# A minibinder against a putative HNH endonuclease

An arginine in a lysine- and arginine-rich loop marks the binding site on the target, a putative HNH endonuclease from Lactiplantibacillus. Beside the loop, strands present a largely nonpolar surface. Nothing here is measured: every structure and every effect on binding is a prediction.

Target sequence: MSWQLIPNTGGNYFVNEKGQILSKCRKKPRVLVPFKNDKGYSYVAICGRRIAVHRIVASAFVNNDDPLNKVQVNHLNFDRSDNRAENLEWVSHRENLRYSAVRGHMSVKKVVNKSGFKNVYYAKEKGMFRVVVTYLGLKKHIGYFRNLSDAVQARDTYWQHILKEKEVI

Starting binder, 65 residues: DFDSDEEIDEAHEVFLERYEELGREPDPERRARVARELQRLFMRFDRGELSAREFIRLVDRLFAQ

Predicted starting complex, target first:
């Protein structure tokens, strides 16, 4: 069982394959006690943010062959509190709708922005595209770009950097 | 090192419960302001600048406003 650094947390938070989150922010390292919401998902507080445990675990230990499209995490055994890496998979929005239909409930959530590209926003005041990559609810401002294609490329480049950082740690 | 493990766990639970409660706040300006202040209080607690008890008290005051 190995602890992996959670990116964008200042080097103070770690996760293992069993779904435990370790904080080194205080004198004594601590395994955090998750909060279970009314839908069965487990959450922890990291850097003043509420972050879903299954997303942390999947980001660290579950291979994602299409990270721009497979942006949701599914529990293979349908137990939303079982956050072991082996119980998790990255799925697309379309794949997730199929899993929701199997459970007899369906919730369609779409992220709509003016650029049509995730993490790329038009900043009217600057006449430019702003790129903000959000990883586990943690934001990183990449920059401003005059044209859309450059903004999308910068997003993709940074996203690839995130994936390589996880593999090295 | 000032707080027991139980007190720290309680502080985390209070933060997460209040954060979820805030999602039901209908006023977007109050929701944004309180979310920002809640995050700031948690960061001070997490850095050891506030005890768990002080954090909880300040969070309760924040939500009462």
């Amino acid at each position: 069982m190995s602890w992996q650094l959670i990116p964008n947390t200042g080097g103070n938070y770690f996760v293992n394959e069993k779904g435990q989150i370790l904080s080194k922010c205080r004198k004594k390292p601590r395994v955090l006690v998750p909060f279970k919401n009314d839908k069965g998902y487990s959450y922890v507080a990291i850097c003043g943010r509420r972050i879903a445990v299954h997303r942390i675990v999947a980001s660290a230990f579950v291979n994602n062959d299409d990270p721009l499209n497979k942006v949701q995490v599914n529990h293979l055994n349908f137990d939303r509190s079982d956050n072991r890496a082996e119980n998790l998979e990255w799925v697309s929005h379309r794949e997730n709708l199929r899993y929701s239909a199997v459970r007899g409930h369906m919730s369609v959530k779409k992220v709509v922005n003016k650029s049509g590209f995730k993490n790329v926003y038009y900043a009217k005041e600057k006449g430019m595209f702003r790129v903000v990559v959000t990883y586990l609810g943690l934001k990183k401002h990449i920059g401003y770009f005059r044209n859309l294609s450059d903004a999308v490329q910068a997003r993709d480049t940074y996203w690839q950097h995130i994936l390589k950082e996880k593999e090295v740690i | 090192d000032f707080d027991s493990d139980e007190e720290i766990d309680e502080a985390h639970e209070v933060f997460l419960e209040r954060y979820e409660e805030l999602g039901r706040e209908p006023d977007p300006e109050r929701r944004a302001r309180v979310a920002r202040e809640l995050q700031r209080l948690f960061m001070r607690f997490d850095r050891g600048e506030l005890s768990a008890r002080e954090f909880i008290r300040l969070v309760d005051r924040l939500f009462a406003q």

In the starting model, binder D3, D5 and D9 form salt bridges to the basic loop, which carries target R26, K28 and R30. F15 and L16 of binder helix 1 lie on the strands, while helix 2 reaches target Y13, C25, C47 and G48. Each mutant is compared with the parent, the best design up to that point.

## Helix 1 and the amino terminus

Mutation F15R sharply weakens predicted affinity for the target. In the parent, this helix 1 phenylalanine rests on target A45, G48 and R49, whereas the mutant cannot be placed reliably. Arginine probably suits the spot poorly because it replaces a flat, nonpolar ring with a positive charge near target R49.

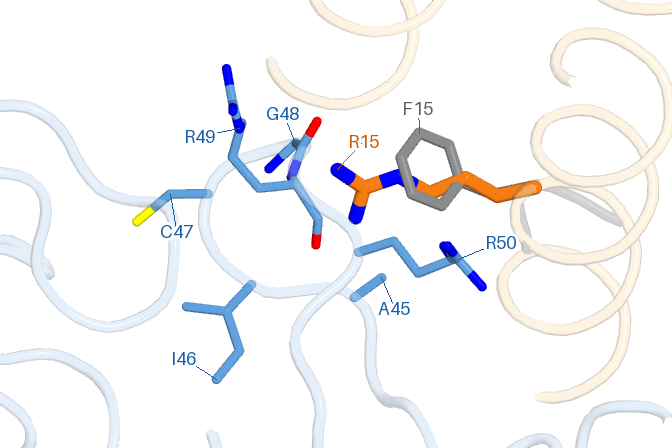
F15R overlaid on the parent's pose near target A45, G48 and R49, with the old side chain gray, the new one orange and target residues blue. Here and below, any dashes link polar atoms that lie close in one sampled model; the description keeps to bonds found in a majority of the models.

Given D1T, the mutant is expected to bind about as well as the parent. The binder's terminal aspartate only grazes target R26 and K27, and threonine makes no lasting contact, so little appears to be at stake. The parent is retained.

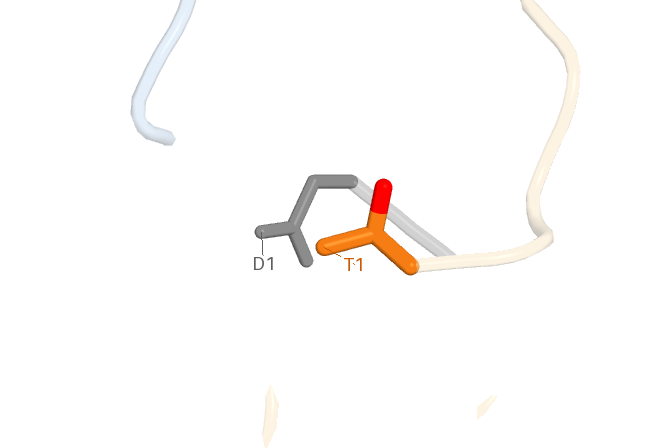
D1T, with the old binder laid onto the new pose and no target residue close enough to draw.

Upon mutation D9E, the complex is predicted to form less readily. D9, on binder helix 1, forms a salt bridge with target R30, but the glutamate mutant has no well-defined binding mode. Because the charge is conserved, the extra methylene may be what fits poorly.

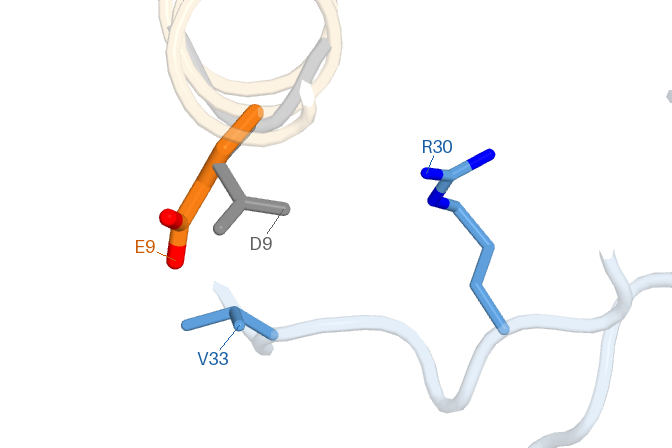
D9E with target R30 and V33.

It seems that E13R, placed in the parent, favors predicted binding. The helix 1 glutamate brushes target F35, and the arginine has no persistent contact. Elsewhere, binder F45 gains packing against target R26, while binder Q39 loses its hydrogen bond to the backbone of target C47. These contacts do not clearly explain the gain. E13R is carried forward.

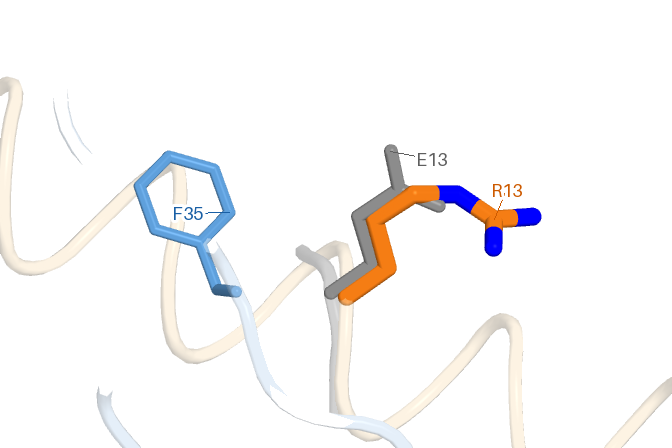
E13R with target F35.

## Both helices at the basic loop

Together, E17L, F45Y and L50G greatly weaken predicted affinity. In the parent, E17 of helix 1 lies against target F35, F45 of helix 2 meets target R26 through packing and a backbone hydrogen bond, and the loop residue L50 has no regular contact. The mutant yields no dependable pose. The added hydroxyl or a more flexible loop could disturb the R26 contact, but no single mutation can be blamed.

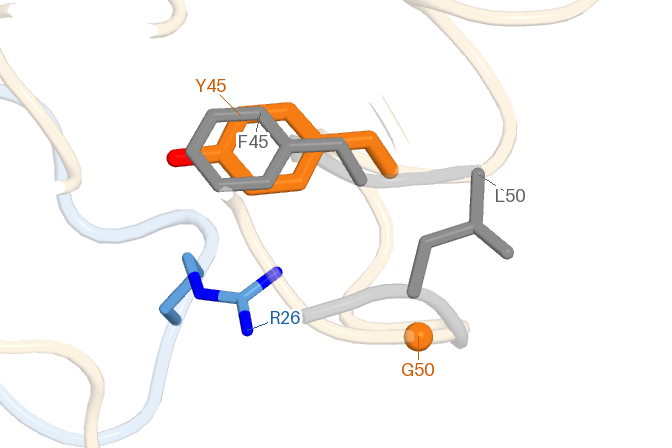
F45Y and L50G with target R26.

Given D5Y, the mutant is expected to fall far short of the parent in binding. D5, near the start of binder helix 1, forms salt bridges with target K28 and R30. Tyrosine cannot supply the negative charge, which plausibly explains why the mutant's placement is uncertain.

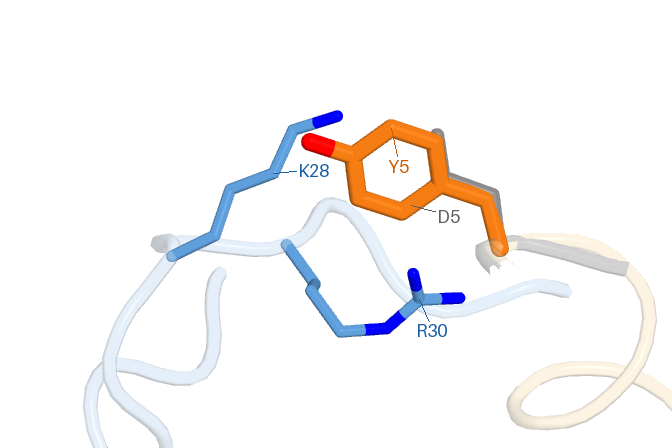
D5Y overlaid on the parent's pose, with target K28 and R30.

With F2L, D9M and F45W, the complex is predicted to form much less readily, and no trustworthy arrangement emerges. Binder F2 has no consistent target contact, but methionine removes the carboxylate that pairs with target R30, and tryptophan enlarges the ring beside target R26. Their individual effects are not separable.

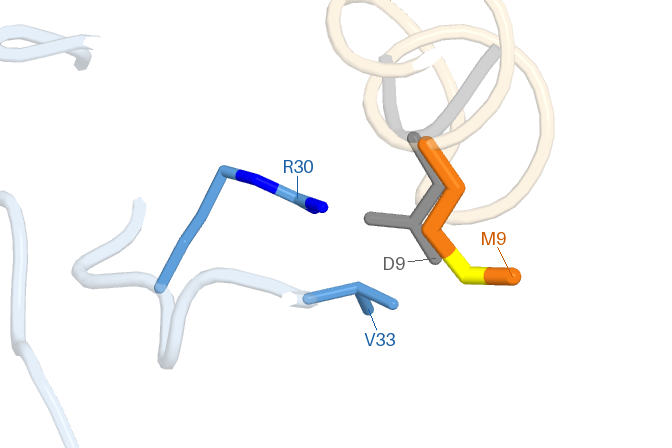
D9M overlaid on the parent's pose, with target R30 and V33.

The combination of F2I, F42L and D46G appears strongly unfavorable to predicted binding. On helix 2 of the parent, F42 covers target A45 and G48, while D46 hydrogen-bonds to target Y13 and touches C25. The mutant does not dock convincingly. Leucine offers less flat surface, and glycine both removes a hydrogen-bond acceptor and tends to loosen helices. Either could contribute, as could the change at position 2.

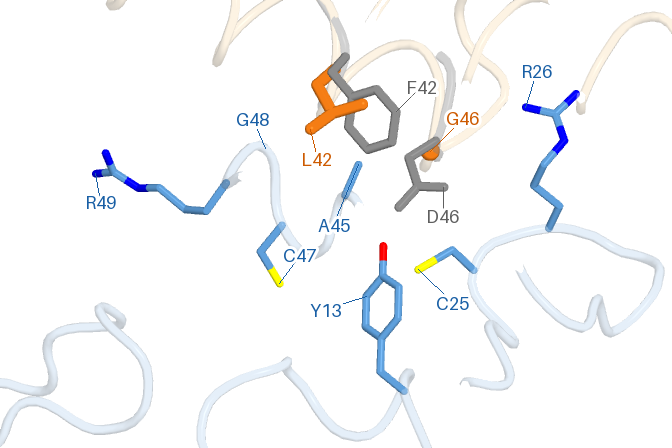
F42L and D46G overlaid on the parent's pose, with target Y13, C25, A45 and G48.

Mutation D5P severely weakens predicted affinity, leaving the binding mode unresolved. Proline is often tolerated in the first turn of a helix, so the likelier cause is the one shared with D5Y: the loss of the salt bridges to target K28 and R30.

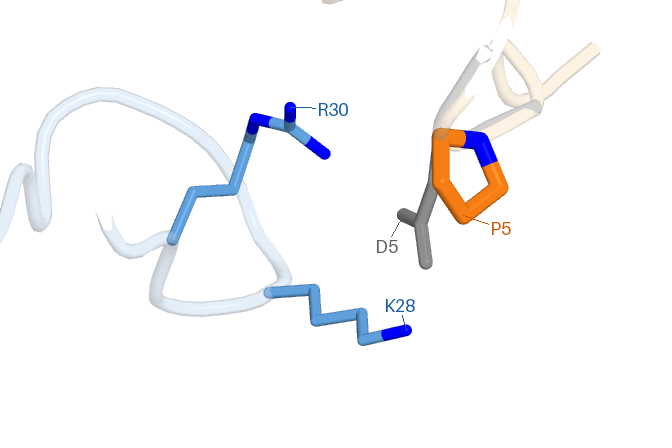
D5P overlaid on the parent's pose, with target K28 and R30.

## Helix 1 along the strands and the loop

Given L16A, the mutant is expected to bind less well than the parent. Binder L16 nestles among target F35, Y43, V44, A45 and R50, whereas alanine reaches only F35. Binder E17 also leaves F35, and binder E20 loses both a salt bridge to target R50 and an unfavorable approach to target D38. Binder Q39 regains its bond to target C47, evidently without compensating. This patch probably needs a nonpolar side chain large enough to fill it.

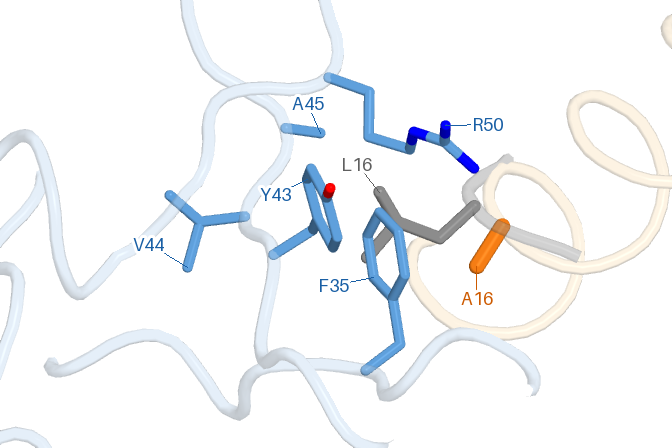
L16A with target F35, Y43, V44, A45 and R50.

Upon mutation D5V, the complex is predicted to form far less readily. The salt bridges to target K28 and R30 are no longer possible, and the mutant finds no clear position. Aromatic, cyclic and branched replacements now give the same result, pointing to the aspartate's charge as the important feature.

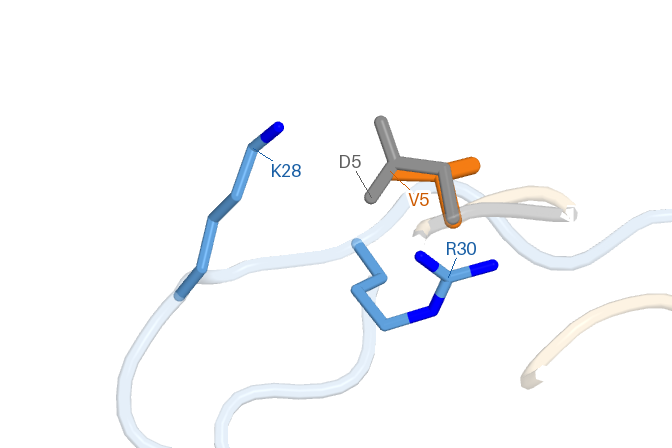
D5V overlaid on the parent's pose, with target K28 and R30.

In the parent, H12F seems highly unfavorable to predicted binding. This helix 1 histidine only skims target L32 and A45, yet the mutant lacks a credible pose. Such light contacts do not explain so large a loss, although phenylalanine is bulkier and lacks the ring nitrogens that let histidine form hydrogen bonds.

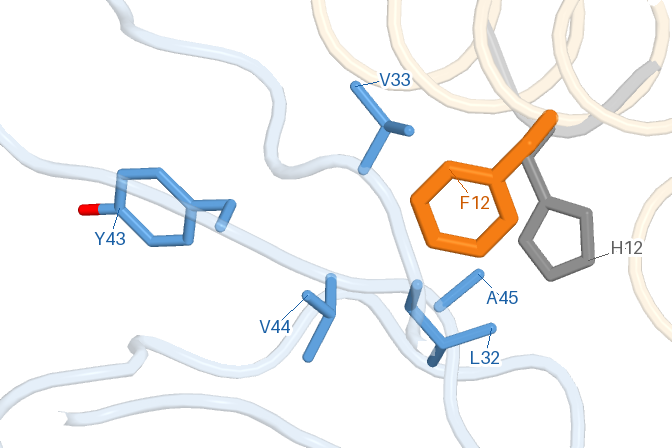
H12F overlaid on the parent's pose, with target L32, V33 and A45.

Mutation I8Y greatly improves predicted affinity. On helix 1, isoleucine lies against target R26 and R30, and tyrosine keeps these contacts while extending to target L32. Binder D1 gains a salt bridge to R30, D3 gains a backbone hydrogen bond to it, and H12 settles against L32. The salt bridges from binder D9 to R30 and from binder E20 to target R50 are lost. Aromatic rings pair well with the flat, charged ends of arginines, which may help seat the binder on the loop. I8Y joins E13R in the parent.

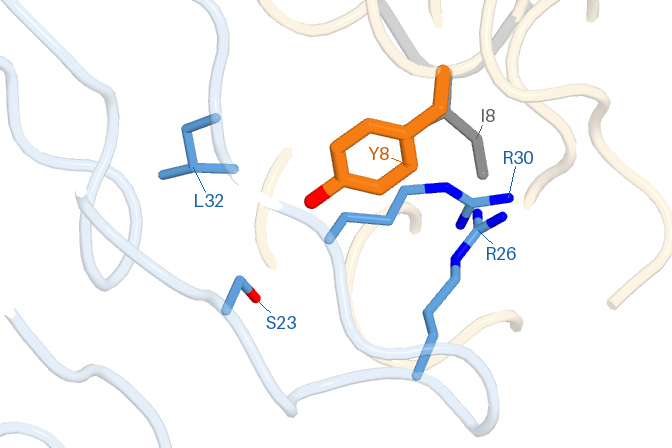
I8Y with target S23, R26, R30 and L32.

## The loop backbone and the rim of the site

Given D9Q, the mutant is expected to bind far less well than the parent. Binder D9 now rests on target V33. Glutamine keeps that contact and adds hydrogen bonds to the backbone of target V31 and V33, so the contacts do not account for the decline. Losing a negative charge near the basic loop is one possible cost.

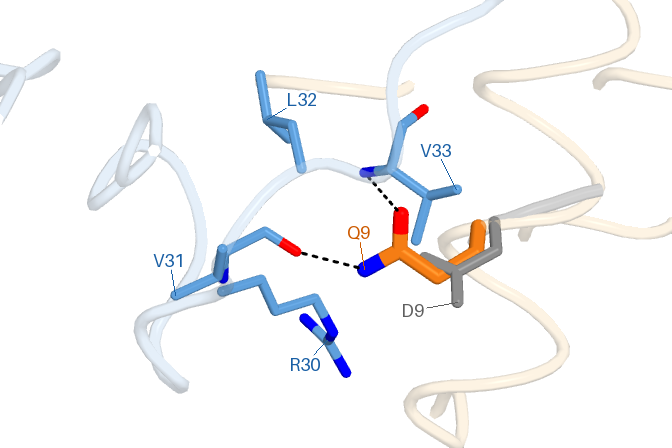
D9Q with target R30, V31, L32 and V33.

With D9L, the complex is predicted to form much less readily. Leucine does not maintain the contact with target V33, binder Y8 leaves target L32, and binder H12 loses the hydrogen bond it makes to the V33 backbone in the parent. A purely nonpolar side chain may be a poor match for the exposed backbone here.

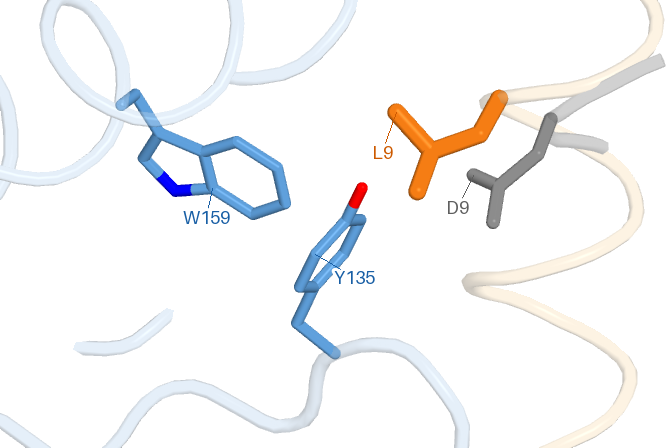
D9L, with the old binder laid onto the new pose and target Y135 and W159 drawn.

Placed together in the parent, D9Q, G23M and Q39E seem favorable to predicted binding. Binder Q9 again hydrogen-bonds to the backbone of target V31 and V33. On helix 1, M23 packs against target R50, which glycine did not engage, and E20 recovers its salt bridge to R50. On helix 2, E39 stays against target G48 but lacks the bond to the C47 backbone that Q39 makes in this parent.

Since D9Q alone is strongly unfavorable in the predictions, G23M, Q39E or both must offset it or change its effect. Methionine adds packing and favors a helix more than glycine does, while glutamate restores the binder's net charge. Neither is tested alone. All three mutations are carried forward.

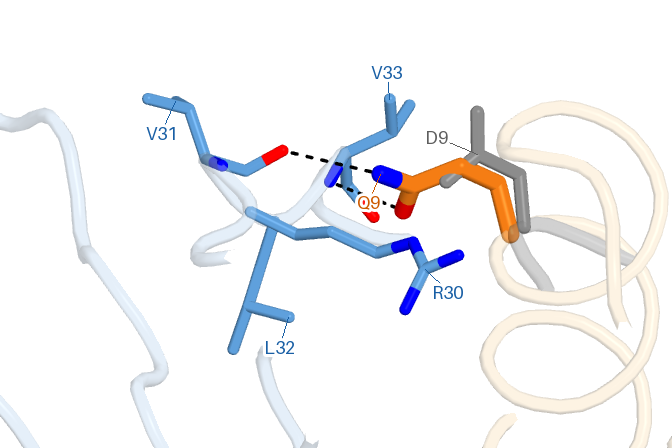
D9Q with target R30, V31, L32 and V33.

The combination of F15Y, E20A and F42H weakens predicted affinity. Binder Y15 and H42 keep their predecessors' contacts with target A45, and each hydrogen-bonds to the backbone of target G48. Alanine at position 20 relieves the repulsion with target D38 but gives up the salt bridge to target R50 and only brushes F35. Binder M23 also leaves R50. The new hydrogen bonds may not repay the loosened hold on R50, although the mutations cannot be judged separately.

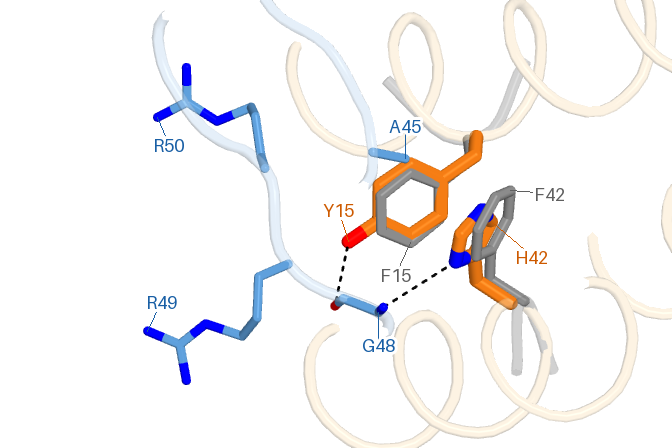
F15Y and F42H with target A45, G48, R49 and R50.

## The assembled interface

The best design carries I8Y, D9Q, E13R, G23M and Q39E. It is predicted to bind far better than the starting binder, and its interface is modelled with confidence.

Final sequence: DFDSDEEYQEAHRVFLERYEELMREPDPERRARVARELERLFMRFDRGELSAREFIRLVDRLFAQ

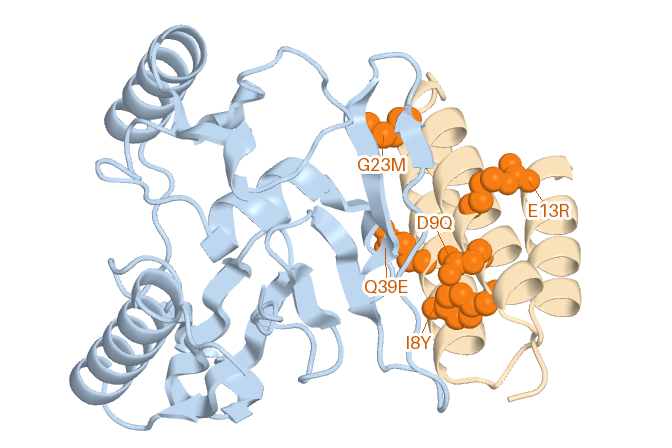
The final complex, with the target pale blue, the binder pale orange and side chains that differ from the start as orange spheres.

## What the target asks of a binder

At the basic loop, the predictions favor an acidic side chain at binder position 5 and tyrosine at position 8, against target R26 and R30. Binder D1 and D3 add salt bridges, although position 1 tolerates threonine in the starting design. Along the backbone of target V31 to V33, they favor histidine at position 12 and either aspartate at position 9 or glutamine accompanied by M23 and E39.

On the strands, they favor substantial nonpolar side chains, F15 and L16, with Y19, E20 and M23 gathered around target R50. R13 is preferred to glutamate despite having no lasting contact. Helix 2 contributes F42 against target A45, F45 against R26 and D46 bonded to Y13, though these positions are changed only in combinations.

The predictions argue against removing the charge at position 5, placing arginine at 15, shrinking L16, putting phenylalanine at 12, or replacing D9 alone with glutamate, glutamine or leucine. Extra hydrogen bonds do not by themselves ensure better predicted binding.